Biochemist: This site on a GAF domain-containing protein from Halobacteriales mixes acidic side chains with nonpolar ones and exposed backbone. How does a nanobody satisfy the polar groups while covering the greasy ones?

The target: MGPVAYRDQIYEIFADPNTEFETQIKQALDLGTEYLNLSVGFFTRITDGTQKILHATGDHPLIQPGESCPLDEAYCRRTIAIDSQLAIEDAHASTEIPDTAIETFGLGAYIGAKVIVGGEVYGTACFADTEPREDPFVDAERFFVELIADSVGKPSNGGATNENSHSTKSG

The starting nanobody: QVQLQESGGGLVQAGGSLRLSCAASGNTISTTSMGWYRQAPGKEREFVAAIARNDRKRYADSVKGRFTISRDNAKNTVYLQMNSLKPEDTAVYYCASISKKYWGQGTQVTVSS

Predicted starting complex, target first:
């Protein structure tokens, strides 16, 4: 399956009015692990210096729904600080990921994009593996991750993030 | 370079207790997130418990309330206290770093009825 087909599937997943938003997120994370050949996909909420895992796929013992950590120990700290996706082929060879995050989660490969809801940073959509990536992340892979993050942050038919849905009326 | 060594396994009757130890040799491994896994004969290796760098703990549903993971950073050692043991807990128990780059050799736990 080529990059365009994966992108089209993300559009189809989030456009399906018969699928609950939580299920759409899980399907997108599963598709991303397949496309990126990474073992973990996860979606986070970041508030008050804390990262909380809202959804996850894969078997990482500390990246499961409901788990949380200080943002200073999270890979996503850098992700929310930049305007593009963060793509790290090997965290042990990078200076962008703090040692405390590596010690906490043990991820070699990481790619993530921030999720914006109502103009504010809500969290991140991320994919990772304990093994480093041999080849660099290419532009199509980077765009794919951004598309998921954008799709989660811009609800079309059902509030993706019921806390900050402001599409018609502020509450 | 980093080596993990389990100890404390053995034969115990159902309802009994054992305490497993995982001693690490090497800098800072005891300050990273660590896990315990087990493998029964003919089965795949399965997650048992994890302790995050900041001491947050997670357990498999099958052991919650019976097992406790802990760490002594001064001794560079992770522990698994296993109480109310059942025959279903019979397995080789392994400790590992969260990255799964480093594994111990395993220690046999056998629970007889």
């Amino acid at each position: 399956m080529g990059p365009v087909a994966y992108r089209d599937q993300i559009y189809e997943i989030f456009a399906d009015p018969n699928t609950e938003f939580e299920t759409q997120i899980k399907q997108a994370l599963d598709l991303g692990t397949e496309y990126l050949n990474l073992s973990v996909g996860f979606f986070t909420r970041i508030t008050d210096g804390t990262q909380k895992i809202l959804h996850a796929t894969g078997d990482h013992p500390l990246i499961q729904p409901g788990e949380s950590c200080p943002l200073d120990e999270a890979y996503c700290r850098r992700t929310i600080a930049i305007d593009s996706q963060l793509a790290i082929e090997d965290a042990h060879a990078s200076t962008e990921i703090p040692d405390t995050a590596i010690e906490t989660f043990g991820l070699g490969a990481y790619i993530g994009a921030k999720v914006i809801v109502g103009g504010e940073v809500y969290g991140t959509a991320c994919f990772a593996d304990t093994e480093p990536r041999e080849d660099p992340f290419v532009d199509a892979e980077r765009f794919f991750v951004e598309l998921i993050a954008d799709s989660v942050g811009k609800p079309s038919n059902g509030g993706a993030t019921n806390e900050n849905s402001h599409s018609t009326k502020s509450g | 370079q980093v080596q993990l060594q389990e100890s404390g396994g053995g034969l115990v009757q159902a309802g009994g207790s054992l305490r497993l130890s995982c001693a690490a040799s090497g800098n800072t491994i005891s300050t990273t997130s660590m896990g315990w896994y087990r493998q029964a004969p003919g089965k795949e290796r399965e997650f048992v418990a994890a302790i995050a760098r900041n001491d947050r703990k997670r357990y498999a549903d099958s052991v919650k309330g019976r097992f406790t993971i802990s760490r002594d950073n001064a001794k560079n050692t992770v522990y698994l206290q296993m109480n109310s043991l059942k025959p279903e807990d019979t397995a080789v128990y392994y400790c590992a770093s969260i990255s799964k780059k480093y594994w111990g050799q395993g220690t046999q736990v056998t629970v007889s009825s």

Structural biologist: Every structure and binding change here is computed, not measured. Numbering runs sequentially along each chain, with no antibody scheme.

Biochemist: The starting design is our baseline. Its CDR3 Ile98 rests on target His60, Pro61, Leu62 and Phe105. True or false: I98D strengthens predicted binding.

Structural biologist: False; it gets far weaker, and no reliable complex emerges. Burying a carboxylate against this largely nonpolar patch is probably costly.

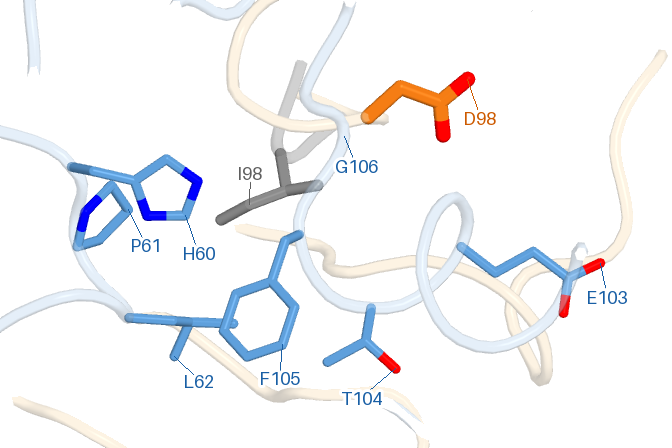
I98D laid onto the baseline complex near target His60, Pro61, Leu62 and Phe105, with the old side chain gray, the new orange and target residues blue. Only one of the repeated predictions is pictured each time, with dashes for its possible hydrogen bonds; the description keeps to bonds found in a majority of the models.

Biochemist: Thr31 in CDR1 has no lasting target contact. Up, down, or flat after T31N?

Structural biologist: Up, in the prediction, so this becomes the baseline. Asn31 only grazes target Glu103, which hardly explains the gain.

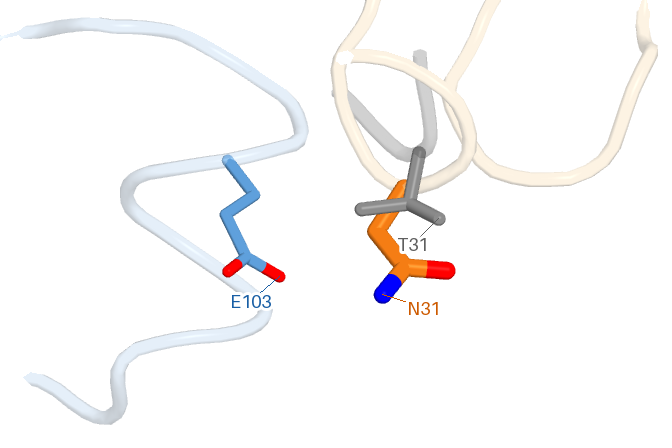
T31N beside target Glu103.

Biochemist: In CDR2, Ala52 touches target Leu62, while Arg58 hydrogen-bonds to the target's Pro61 backbone and lies against Pro61, Gln64 and Glu67. CDR3's Lys101 has no steady partner. What does A52V/R58K/K101R do to affinity?

Structural biologist: Raises it, as modelled, and all three carry forward. Val52 stays on Leu62, Lys58 forms a salt bridge with Glu67, and Arg101 lies against target His92 with a hydrogen bond. The new polar pairings may help, but no edit is isolated.

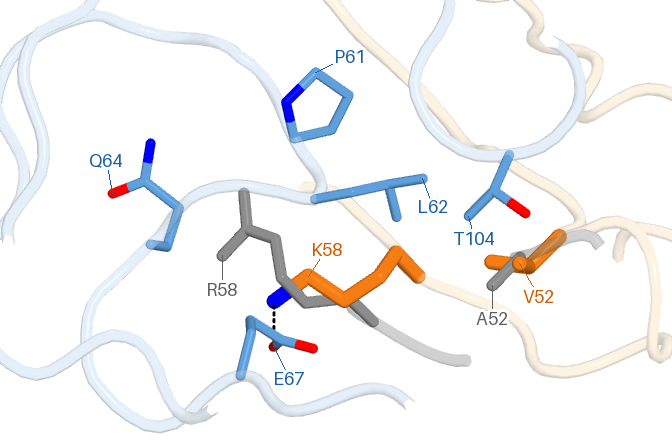
R58K and A52V near target Pro61, Leu62, Gln64 and Glu67.

Biochemist: CDR1's Thr32 now just brushes target Glu103. True or false: T32I strengthens binding.

Structural biologist: True, predicted binding improves, giving a new baseline. Ile32 settles against Glu103, perhaps covering that side chain's methylene groups. The gain comes despite binder Arg56 losing its salt bridge to target Glu67, and Ile98 leaving target Pro61.

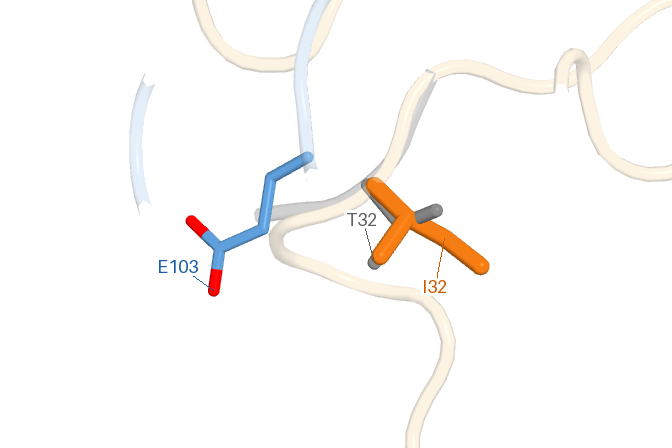
T32I beside target Glu103.

Biochemist: Ile32 leans on target Glu103, and CDR3's Ser99 on target Gly106. Up, down, or flat after I32R/S99T?

Structural biologist: Sharply down in the model, with no credible binding arrangement. Arginine near a glutamate sounds attractive, but it may fit poorly, or threonine's extra methyl may crowd Gly106. This mutant cannot separate them.

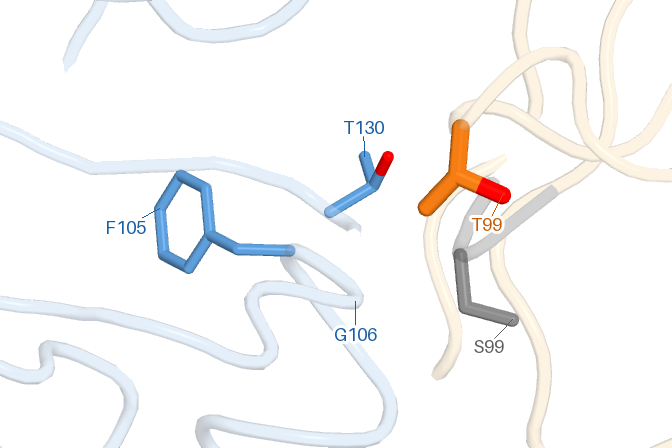
S99T near target Phe105, Gly106 and Thr130.

Biochemist: What does S99V alone do to affinity, at that same contact with target Gly106?

Structural biologist: Lowers it greatly, by prediction, and the binder cannot be placed with confidence. Glycine lets a neighbor approach the backbone closely, so I suspect there is little room for a branched side chain.

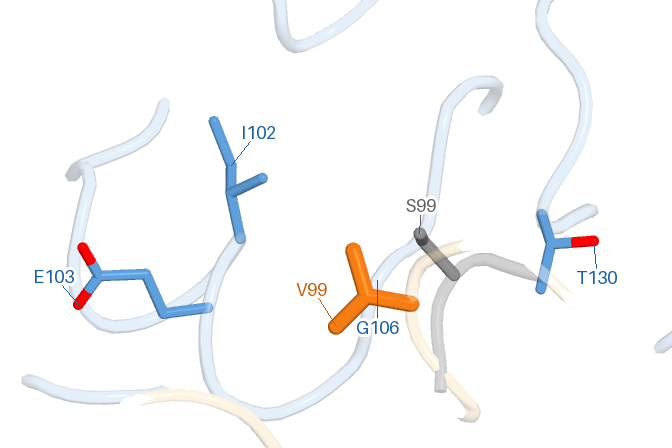
S99V near target Glu103, Gly106 and Thr130.

Biochemist: Arg53 in CDR2 lies along target Thr100, Glu103 and Thr104, forming a salt bridge with Glu103. True or false: R53P strengthens binding.

Structural biologist: False; computed binding gets weaker. Pro53 only skims Glu103, although binder Asn31 now sits closer against it. Losing arginine's reach and charge is the likely cost.

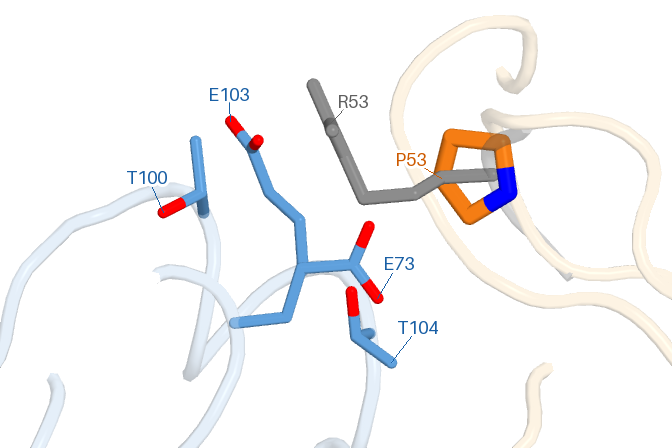
R53P near target Glu73, Thr100, Glu103 and Thr104.

Biochemist: Take that same Arg53 along with Val52, which touches target Leu62. Up, down, or flat after V52I/R53Y?

Structural biologist: Far down, the model says. Ile52 adds target Thr104, while Tyr53 covers arginine's old partners and hydrogen-bonds to target Glu73. But the salt bridge goes, and binder Ile32 and Ser33 lose their packing on Glu103 and Thr104. Added bulk or lost charge could be responsible.

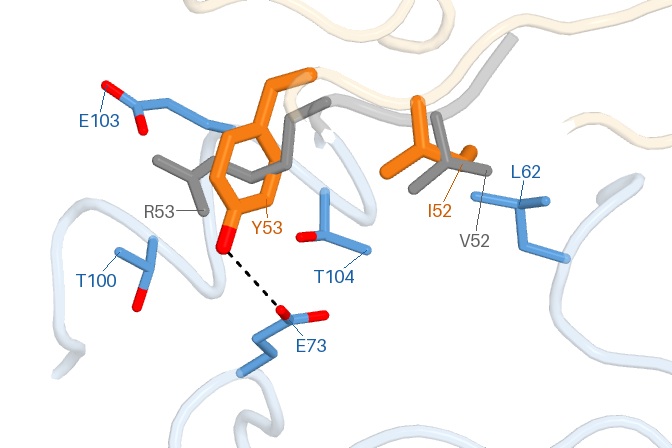
R53Y and V52I among target Leu62, Glu73, Thr100, Glu103 and Thr104.

Biochemist: Ser99 meets target Gly106, and Arg101 hydrogen-bonds to target His92. What does S99R/R101G do to affinity?

Structural biologist: Lowers predicted affinity severely, leaving no trustworthy complex. Arg99 may be too large, and Gly101 has no side chain to offer His92; either could matter.

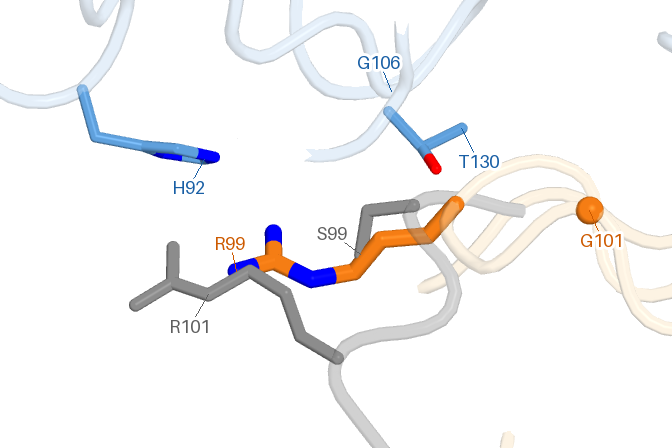
S99R and R101G near target His92, Gly106 and Thr130.

Biochemist: True or false: S99H, replacing only the serine against target Gly106, strengthens binding.

Structural biologist: False; modelled binding gets much weaker. His99 still touches Gly106, and Asn31 gains a hydrogen bond to target Glu103. However, Ser33 loses a hydrogen bond to Glu103's backbone, and Arg101 packs less against target His92. The ring may push its neighbors out of place.

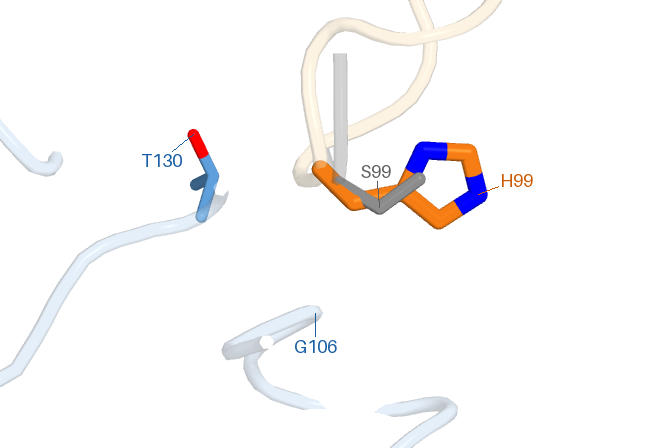
S99H near target Gly106 and Thr130.

Biochemist: Asn31 grazes target Glu103, and Arg101 holds target His92. CDR1's Ser33 hydrogen-bonds to the target backbone at Glu103 and Thr104, and nestles against Thr104. Up, down, or flat after N31A/S33M/R101T?

Structural biologist: Steeply down in the prediction, with no dependable placement. Methionine lacks serine's hydroxyl and needs more room, but the other two edits could share the blame.

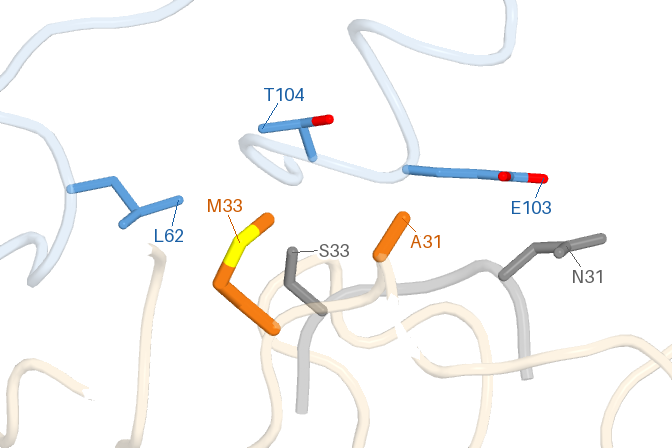
S33M and N31A near target Leu62, Glu103 and Thr104.

Biochemist: In this baseline, Ile98 rests on target Phe105. What does I98P do to affinity?

Structural biologist: Lowers expected affinity drastically, and no convincing complex forms. Proline is nonpolar, but shorter and restrictive to the backbone. Together with the aspartate mutant, this suggests that the patch needs isoleucine's shape as well as its hydrophobicity.

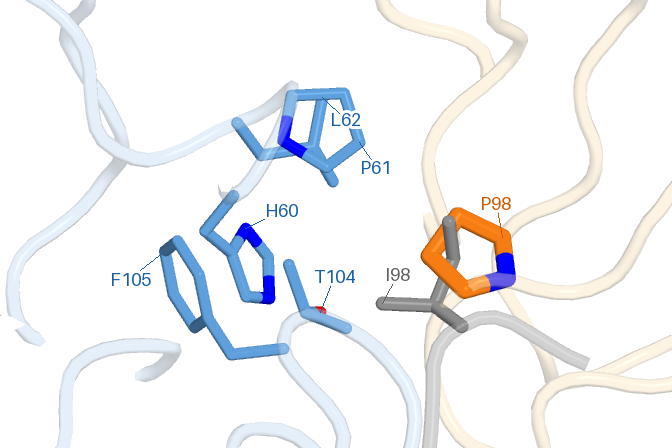
I98P near target His60, Pro61, Leu62 and Phe105.

Biochemist: Asn31 and Ile32 touch target Glu103, while Ser33 bonds to the target backbone there and at Thr104. True or false: N31M/I32V/S33Y strengthens binding.

Structural biologist: False; predicted binding is far weaker. The nanobody docks differently, with Tyr33 on target Gly106 and Thr130, and neither Met31 nor Val32 keeping a contact. Tyrosine may not fit serine's place, though it isn't tested alone.

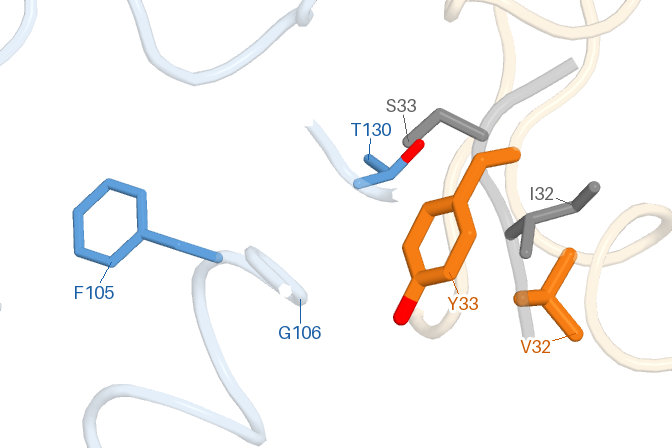
S33Y and I32V near target Phe105, Gly106 and Thr130, with the old binder laid onto the new arrangement.

Biochemist: In CDR2, Val52 touches target Leu62 and Asn54 hydrogen-bonds to target Glu73. Up, down, or flat after V52A/N54M?

Structural biologist: Up, as computed, and this becomes the baseline. Ala52 only brushes Leu62, Met54 has no steady partner, and Arg53 packs less on target Glu103 and Thr104. Yet Ile98 regains target His60 and Pro61. The binder may seat better on that patch, though the edited residues' own contacts don't explain the gain.

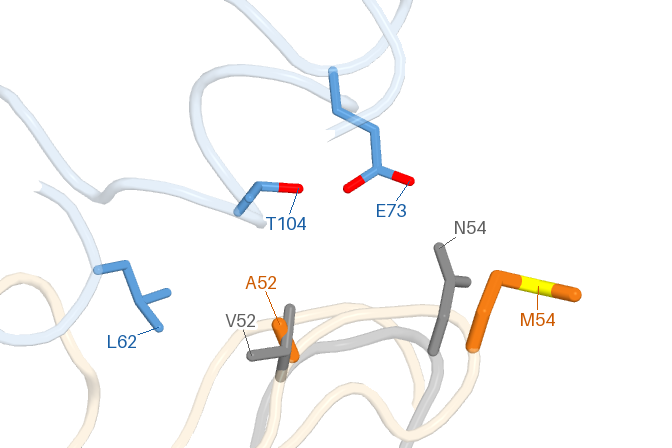
V52A and N54M near target Leu62, Glu73 and Thr104.

Biochemist: Asn31 lightly touches target Glu103, Ala52 does likewise with target Leu62, and Arg101 bonds to target His92. What does N31D/A52D/R101L do to affinity?

Structural biologist: Lowers it greatly in the model. Asp31 still grazes Glu103, Asp52 has no stable contact, and Leu101 touches His92 without the hydrogen bond. Ile98 also slips off target His60 and Pro61. Adding negative charge against an acidic surface is a plausible cause, though unisolated.

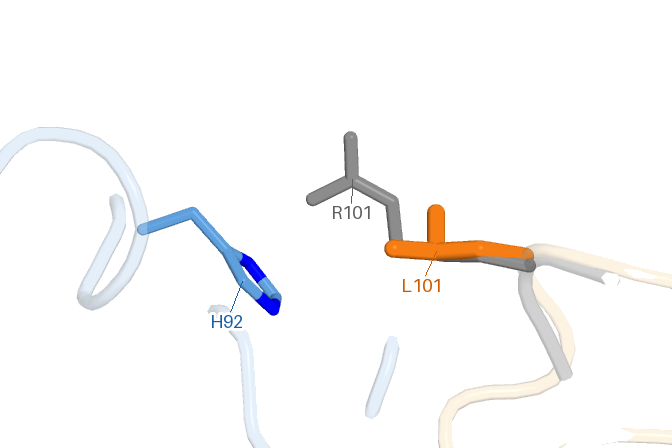
R101L beside target His92.

Biochemist: Ser99 still sits on target Gly106. True or false: S99K strengthens binding.

Structural biologist: False; predicted binding gets far weaker, with no reliable complex. Every replacement tried here is larger than serine, which points to limited space.

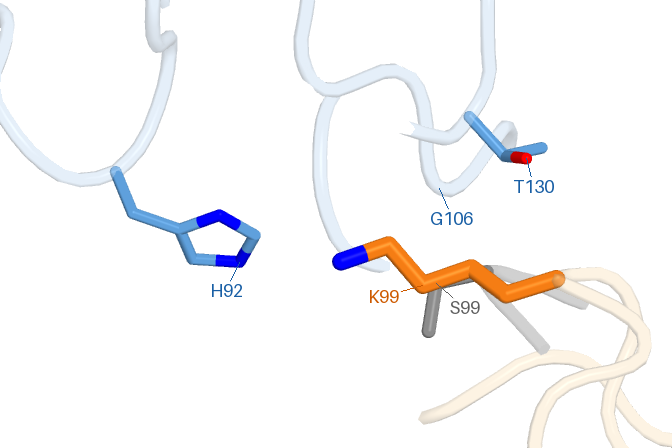
S99K near target His92, Gly106 and Thr130.

Biochemist: Which design comes out best overall?

Structural biologist: The one carrying T31N/T32I/N54M/R58K/K101R, with position 52 back to alanine. Its interface is confidently modelled, and it is predicted to bind far better than the start.

Its sequence: QVQLQESGGGLVQAGGSLRLSCAASGNTISNISMGWYRQAPGKEREFVAAIARMDRKKYADSVKGRFTISRDNAKNTVYLQMNSLKPEDTAVYYCASISKRYWGQGTQVTVSS

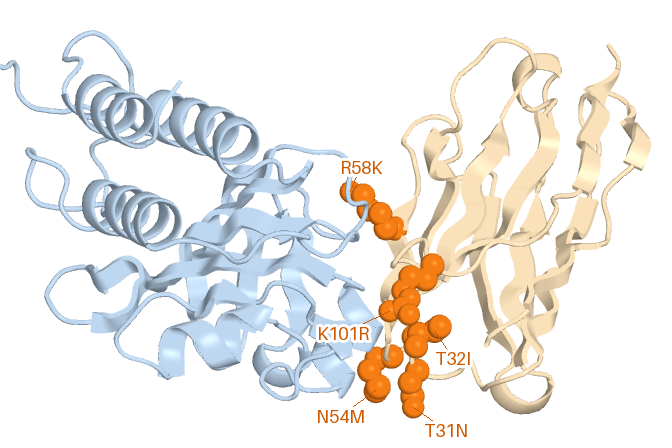
The final complex, with the target pale blue, the binder pale orange and side chains that differ from the start as orange spheres.

Biochemist: So what does this target want from a binder?

Structural biologist: The predictions favor nonpolar cover for the target's His60, Pro61, Leu62 and Phe105, supplied by Ile98, with framework Phe47 also on Pro61. They favor small residues against the target backbone: Ser33 at Glu103 and Thr104, and Ser99 at Gly106. Beside Ser33, Ile32 lies against Glu103. Long basic side chains serve the polar groups, with binder Arg53, Arg56 and Lys58 pairing with target Glu103, Glu73 and Glu67 respectively, and Arg101 bonding to target His92.

They disfavor enlarging Ser99, putting aspartate or proline at 98, and replacing Arg53 with proline. Bulk at 33 and acids at 31 or 52 also look unfavorable, but that evidence comes only from combined edits.